# An antibody Fv against a CSD domain-containing protein

The surface that this antibody came to cover on its target, a CSD domain-containing protein, spanned several strands, a short helical turn and the neighbouring loops. It offered a mixture of aromatic, polar and charged side chains.

The target sequence: MAPRQVGIVKSFNDEKGFGLITPAGGGADLFVHFRNIQASGFKSLKEGQQVTFVAVQGQKGMQANEVITEE

The starting heavy and light variable domains: VH: EVKLEESGGGLVQPGGSMKLSCAASGFTFSDYYMNWVRQSPEKGLEWVAEIQTKTNSYAIYYAESVKERFTILRDDSKSSVYLQMNSLRAEDTGIYYCSRMEEPVDPDTIDGLDVWGAGTTVTVSS VL: DIQMTQSPTSLSASVGETVTITCRTSENKSRLLTWYQQKQGKSPQVLVYNTDDLADGVPSRFSGSGSGTQYSLKINSLQPEDFGTYYCQHLFSDPLTFGGGTKLEIK

This is the structural model for those sequences.
């Protein structure tokens, strides 16, 4: 079971629903798709927003799953 | 050639059970979410269930109309997905399609059911 | 649950005409809308994904657009092979709801 990490949203394209998260602990940025954001409404992120997530190896690189925003 | 082939349909009485199978070939099955979608003249296309990949802990989702009666399963070693259907009702009658969806990993990911099988027919009738 | 309302339910048009099919969601909770074409006796095929991206091999006379709760599929200069039924689908996590379909018939 991969550990939950903290990161900062680097960018998020609201129209296409994807972005990048910079992990607080270092390492490469992770891809985030809106389907992997845990929210009840419109699933979106804002640049600079703190999040927690689970890092996983996806088909084409590292991605952030189970993304939770800190309000 | 990317291919999905459904089997296991047929005639069944109300309250009965049936198991559908879908065999995949021509792609890395374990990288794809797998879905069942059914079709009837009355309702058109109706999504039934999805089972996701190992990277998403094999998360499973069901349409409310089939929840607790149907079970979706996958076996990555056999490149196969299954639908166990219990307590069948007349409204479950239709053509059942197996379909795949790319795990969303980059902006070029297709965000839909990009390959479908030819379907297997389920008829629930007294 | 999110409702998908697709209109018109059926449409008769001539070869060479331009038609627009719409899909409306009951709530602004869906971003990715996918359009499928189903020809008589065949399984559906993806036409447009992510609202406006054409699938490989789809002619440029097809285009998708929309945002929020309102989405459209436009077919310029209809061809004989374009007749069939068109479905929209959103990819909100649960349920993955389809529209009711639009049957496009040759006049």
């Amino acid at each position: 079971m991969a550990p939950r990490q903290v990161g900062i949203v680097k960018s998020f394209n609201d129209e296409k629903g994807f972005g990048l998260i910079t992990p607080a602990g270092g390492g490469a940025d992770l891809f985030v798709h809106f389907r992997n954001i845990q929210a009840s409404g419109f699933k979106s992120l804002k640049e600079g927003q703190q999040v927690t997530f689970v890092a996983v190896q996806g088909q084409k690189g590292m991605q952030a799953n189970e993304v939770i925003t800190e309000e | 050639e990317v291919k999905l082939e459904e089997s296991g349909g047929g005639l069944v009485q109300p309250g009965g059970s049936m198991k559908l199978s879908c065999a995949a070939s021509g792609f890395t099955f374990s990288d794809y979410y797998m879905n069942w979608v059914r079709q009837s003249p009355e309702k058109g296309l109706e999504w039934v269930a999805e089972i996701q990949t190992k990277t998403n802990s094999y998360a499973i989702y069901y349409a409310e109309s089939v929840k607790e009666r149907f079970t979706i399963l996958r076996d990555d070693s056999k490149s196969s997905v299954y639908l166990q259907m219990n307590s069948l009702r007349a409204e479950d009658t239709g053509i059942y399609y197996c379909s795949r969806m790319e795990e969303p990993v980059d902006p070029d990911t297709i965000d839909g059911l990009d390959v479908w099988g030819a379907g297997t027919t389920v008829t629930v009738s007294s | 649950d999110i409702q998908m309302t697709q209109s018109p339910t059926s449409l008769s048009a001539s070869v060479g005409e331009t038609v627009t099919i719409t899909c409306r969601t009951s709530e602004n909770k869906s971003r990715l809308l996918t359009w499928y074409q189903q020809k008589q006796g065949k399984s559906p095929q993806v036409l447009v994904y992510n609202t406006d991206d054409l699938a490989d091999g789809v002619p440029s006379r097809f285009s998708g657009s929309g945002s929020g709760t309102q989405y459209s599929l436009k077919i310029n200069s209809l061809q004989p092979e374009d007749f069939g039924t068109y479905y929209c689908q959103h990819l909100f996590s649960d349920p993955l709801t389809f529209g009711g379909g639009t049957k496009l018939e040759i006049k």

All structures and effects on binding described here were computed rather than measured. Numbering is sequential along each chain, with antibody residues labelled heavy or light. Each variant was made from the current lead, initially the starting design, and compared with it.

## Heavy V105->S, light K29->I and light R31->E

Heavy V105->S put a hydroxyl into CDR-H3, while light K29->I and R31->E removed positive charge from CDR-L1. The starting design could not be placed reliably on the target, so its contacts were unknown. The predicted change in binding was a decrease. The variant's placement was also uncertain, leaving no structural explanation.

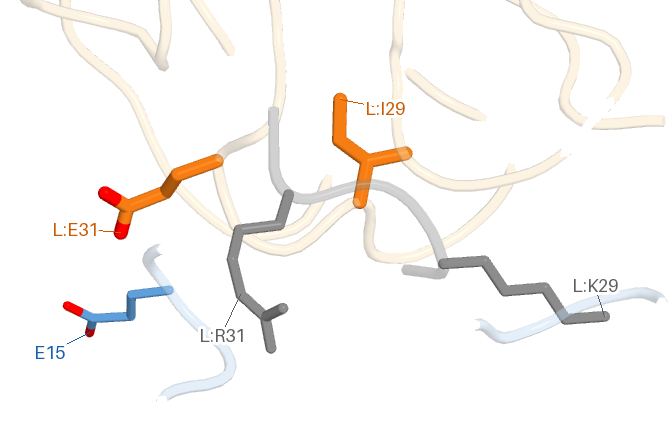
Light R31->E and K29->I with target E15, the old binder laid onto the new pose, with old side chains gray, new ones orange and target residues blue. Only one of the repeated predictions is pictured each time, with dashes for its possible hydrogen bonds; a bond that most other predictions lack is treated as absent in the text.

## Heavy P104->D and light N50->D

Heavy P104->D in CDR-H3 and light N50->D in CDR-L2 added carboxylates. Given these substitutions, the antibody was expected to bind worse. Losing proline may have loosened the loop, but no dependable pose emerged to support that.

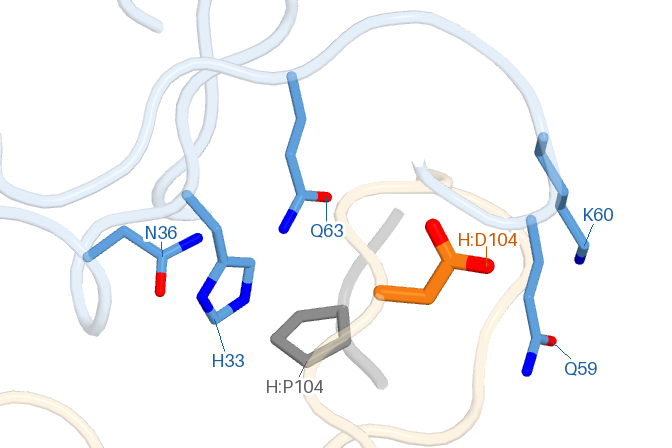
Heavy P104->D with target H33, N36, Q59, K60 and Q63.

## Heavy P104->L and light R31->I

Heavy P104->L and light R31->I put branched hydrophobic side chains into CDR-H3 and CDR-L1. They were predicted to leave the antibody less able to bind, and its position remained unresolved. Neither replacement of the proline had helped, though neither came alone.

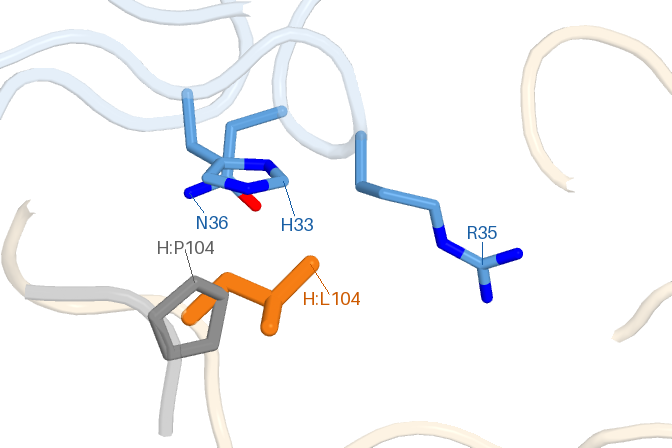
Heavy P104->L with target H33, R35 and N36.

## Heavy T55->D, heavy M101->P and light R31->G

Heavy T55->D added an acid to CDR-H2, heavy M101->P constrained the CDR-H3 backbone, and light R31->G removed a side chain. What they did, in the model, was reduce binding. There were no trustworthy contacts to say why.

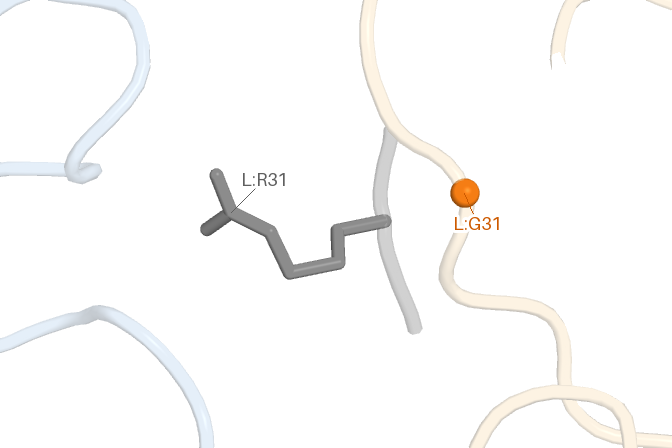
Light R31->G, the old binder laid onto the new pose, with no target residue near enough to draw.

## Heavy E50->P and light R31->S

Heavy E50->P replaced an acid at the start of CDR-H2, and light R31->S traded arginine for a small polar residue. Introducing them lowered the predicted affinity, again without an interpretable pose. The starting design remained the current lead.

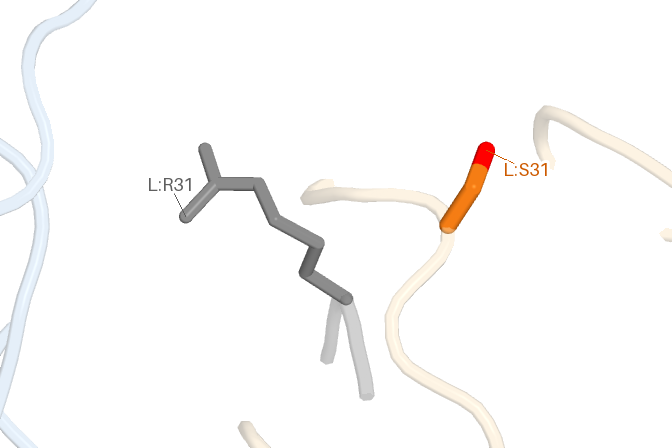
Light R31->S, the old binder laid onto the new pose, with no target residue in drawing range.

## Heavy D31->H and heavy V105->S

Heavy D31->H exchanged a CDR-H1 carboxylate for an imidazole, alongside heavy V105->S. This variant was predicted to bind far better and became the current lead.

A defined pose now appeared. Heavy H31 lay against target Q59 and hydrogen-bonded to it, and heavy S105 also touched that glutamine. Both polar side chains plausibly suited its amide. The serine had already appeared in a losing combination, however, and neither substitution was isolated.

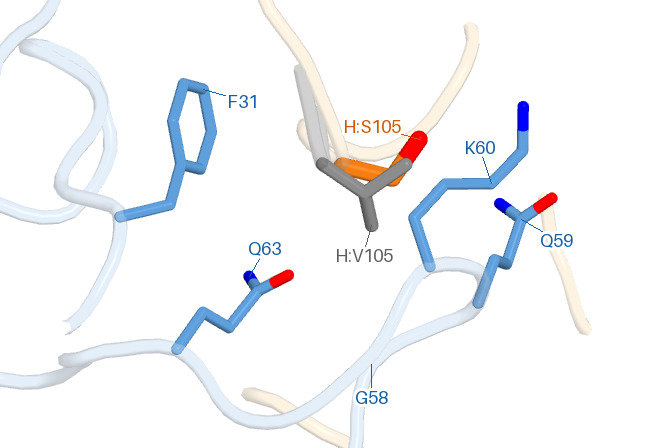
Heavy V105->S with target F31, G58, Q59, K60 and Q63.

## Heavy H31->D and light R31->L

Heavy H31->D reverted the histidine bonded to target Q59, and light R31->L replaced an arginine that only grazed target D14 and E15. The computed result was a large decrease in binding.

The aspartate still touched target Q59 but made no hydrogen bond, the leucine found no stable partner, and heavy T55 lost its backbone hydrogen bond to target N65. This suggested that the histidine mattered, although losing the arginine could also have contributed.

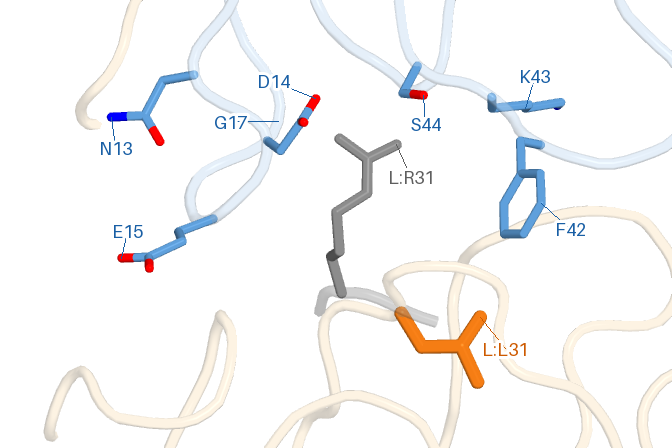
Light R31->L with target N13, D14, E15, G17, F42, K43 and S44.

## Heavy N56->Q, light F92->W and light L96->P

Heavy N56->Q lengthened a CDR-H2 amide that hydrogen-bonded to target N36. In CDR-L3, light F92->W enlarged a ring resting on target F34, F42 and K43, and light L96->P replaced a leucine that brushed target R35. With all three, the antibody was expected to bind better, and they were carried forward.

Heavy Q56 hydrogen-bonded to the backbones of target N36 and E66, lay against N36 and N65, and bonded to Q38 through its own backbone. Light W92 rested on target F42 and formed a backbone-to-backbone hydrogen bond with K43, while light P96 made no lasting contact. Glutamine's reach and tryptophan's broad ring may both have helped, but their shares could not be separated.

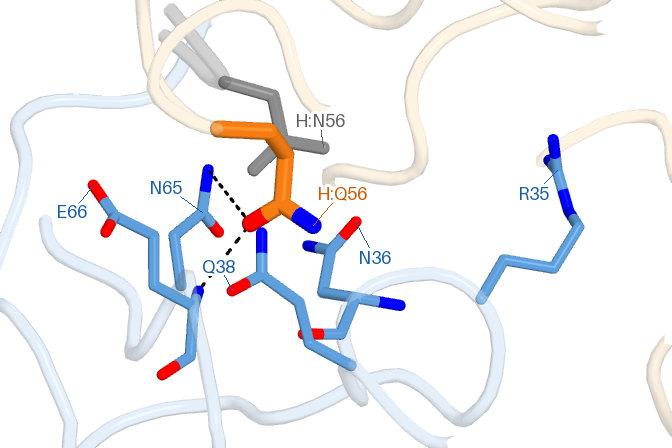
Heavy N56->Q with target R35, N36, Q38, N65 and E66.

## Heavy D111->F, light K29->I and light P95->S

Heavy D111->F replaced a CDR-H3 aspartate that touched target F34 and salt-bridged R35. Light K29->I changed a lysine lying on target F42, and light P95->S a proline without a regular target partner. Together they were predicted to leave the antibody far less able to bind.

The pose moved. The phenylalanine met target H33, F34 and R35, but neither new light residue held a contact, and hydrogen bonds from heavy Y33, T55 and Q56 to target N36 and N65 disappeared. A neutral ring was probably a poor exchange for a charge partner, even though heavy E50 now paired with target R35.

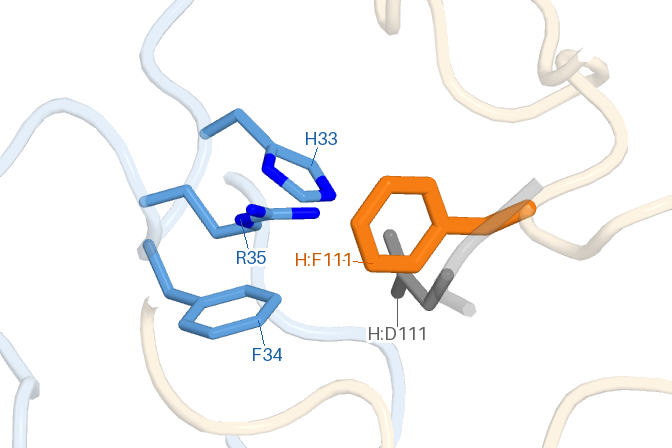
Heavy D111->F with target H33, F34 and R35.

## Heavy D111->F and light K29->I

Heavy D111->F and light K29->I again replaced the partners of target F34, R35 and F42, with light P95 retained. Their effect was to reduce predicted binding sharply. No reliable pose remained, but the proline substitution was evidently unnecessary for a large loss.

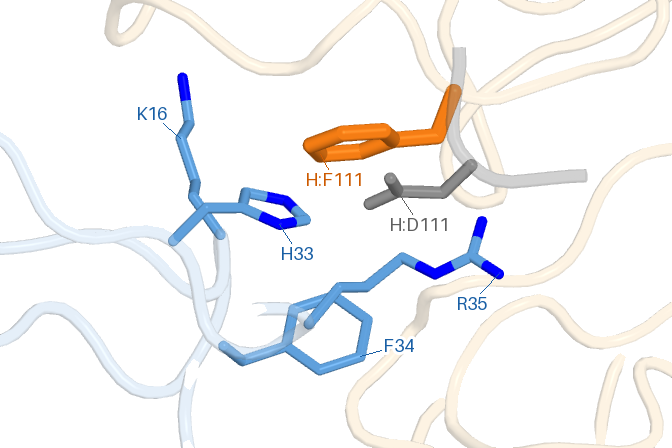
Heavy D111->F with target K16, H33, F34 and R35.

## Heavy D111->F and light L32->S

Heavy D111->F, at the salt bridge to target R35, was paired with light L32->S, where leucine had skimmed target E15 and K16. Introducing the pair greatly lowered the modelled affinity.

The serine kept the same marginal contacts, and the phenylalanine again lay on target H33, F34 and R35. The same heavy Y33, T55 and Q56 bonds broke. With light K29 intact, suspicion fell mainly on losing the aspartate, although that was never tested alone.

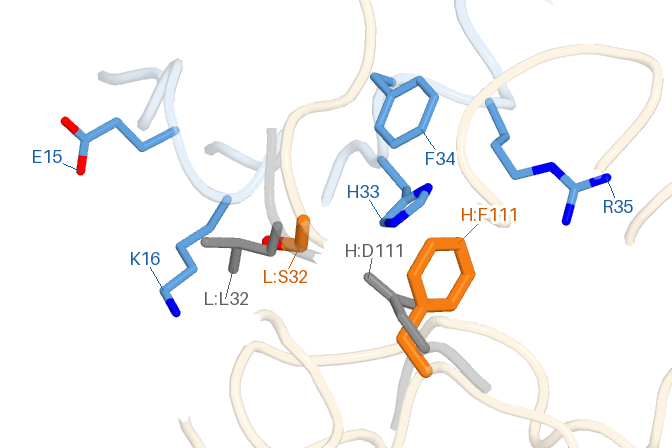
Heavy D111->F and light L32->S with target E15, K16, H33, F34 and R35, the old binder laid onto the new pose.

## Heavy Q52->E, heavy D111->F and light L32->S

Heavy D111->F and light L32->S were joined by heavy Q52->E, at a CDR-H2 glutamine in faint contact with target R35 and Q38. This variant was predicted to bind worse than the current lead.

In a shifted pose, heavy E52 and E50 both salt-bridged target R35, and the phenylalanine moved to target F18. The added charge pairing may have softened the loss, but the heavy Y33, T55 and Q56 bonds were still missing.

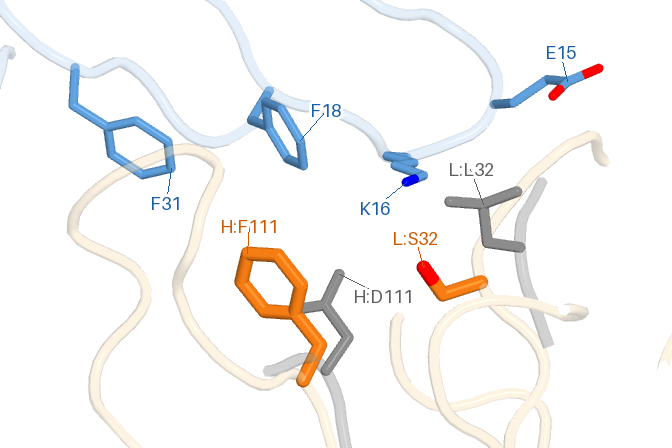
Heavy D111->F and light L32->S with target E15, K16, F18 and F31, the old binder laid onto the new pose.

## Heavy M101->L and light L32->S

Heavy M101->L replaced a methionine lying against target R35, and light L32->S shortened the side chain near target E15 and K16. The computed change in binding was a decrease.

Neither new residue kept a steady hold. The antibody shifted, light W92 gained contacts with target H33 and F34, and the same heavy-chain hydrogen bonds were lost. Reduced packing at either substituted site might have allowed the movement.

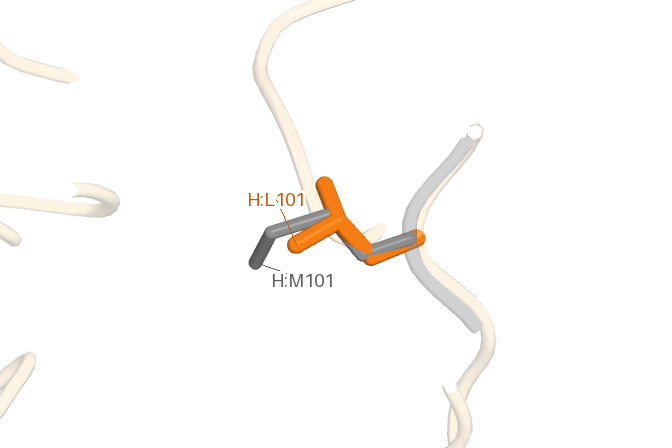
Heavy M101->L, the old binder laid onto the new pose, with no target residue close enough to show.

## Heavy Q52->E and heavy E102->P

Heavy Q52->E, beside target R35 and Q38, came with heavy E102->P, at a residue whose backbone hydrogen-bonded to target R35. Given both, the antibody was expected to bind worse.

Heavy E52 again bridged to target R35, but the proline had no persistent contact, and the pose moved at the cost of the heavy Y33, T55 and Q56 bonds. Proline restricts the backbone and lacks an amide hydrogen, either of which could have disturbed the loop.

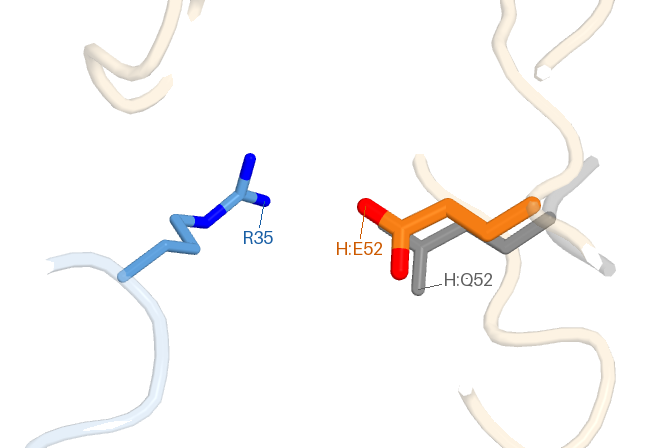
Heavy Q52->E with target R35, the old binder laid onto the new pose.

## Heavy M101->L and heavy I110->Q

Heavy M101->L and I110->Q changed two neighbours of target R35: the methionine had packed against it, and the isoleucine had bonded to it through the backbone. The pair was predicted to leave the antibody better able to bind, and both were kept.

This time the leucine stayed against target R35, while the glutamine only grazed it. Light L32 settled onto target K16, hinting that the earlier loss with heavy M101->L owed something to light L32->S. The contacts did not clearly explain the gain.

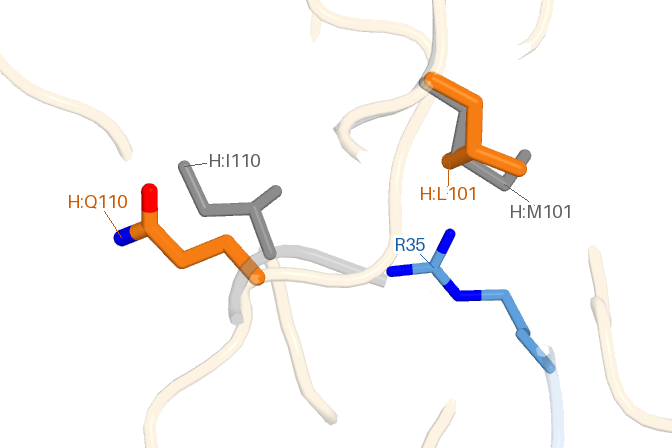
Heavy M101->L and I110->Q with target R35.

## Heavy D31->H, N56->Q, M101->L, V105->S and I110->Q with light F92->W and L96->P

The best design carried these seven substitutions. It had a confidently modelled interface and was predicted to bind far better than the start.

Its sequence: VH: EVKLEESGGGLVQPGGSMKLSCAASGFTFSHYYMNWVRQSPEKGLEWVAEIQTKTQSYAIYYAESVKERFTILRDDSKSSVYLQMNSLRAEDTGIYYCSRLEEPSDPDTQDGLDVWGAGTTVTVSS VL: DIQMTQSPTSLSASVGETVTITCRTSENKSRLLTWYQQKQGKSPQVLVYNTDDLADGVPSRFSGSGSGTQYSLKINSLQPEDFGTYYCQHLWSDPPTFGGGTKLEIK

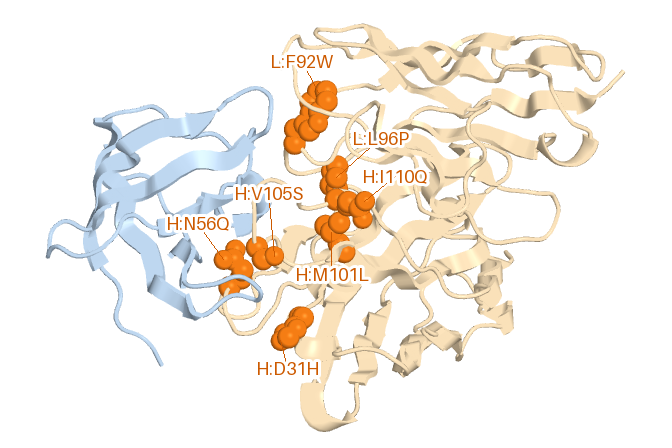
The whole final complex, with the target pale blue, the binder pale orange and side chains that differ from the start as orange spheres.

## What this target wants from a binder

The predictions favored surrounding target R35 with an acid at heavy 111, an aliphatic side chain at heavy 101 and a backbone hydrogen bond from heavy 102. Beside it, they favored hydroxyls and a long amide at heavy Y33, T55 and Q56, bonding to target N36, N65 and E66. Polar heavy H31 and S105 met target Q59, and heavy D106 paired with target K60.

The target's aromatics were covered by rings and long side chains: heavy P104 on H33, heavy P107 on F18 and F31, and light K29, R31 and W92 on F42. Light R31 also hydrogen-bonded to the target's loops.

The predictions disfavored every variant that replaced heavy D111 or P104, or light K29, R31 or L32, or put proline at heavy 50, 101 or 102, though all of these came in combinations. New salt bridges to target R35 never yielded a predicted gain when the hydrogen-bond network around target N36 and N65 was disrupted.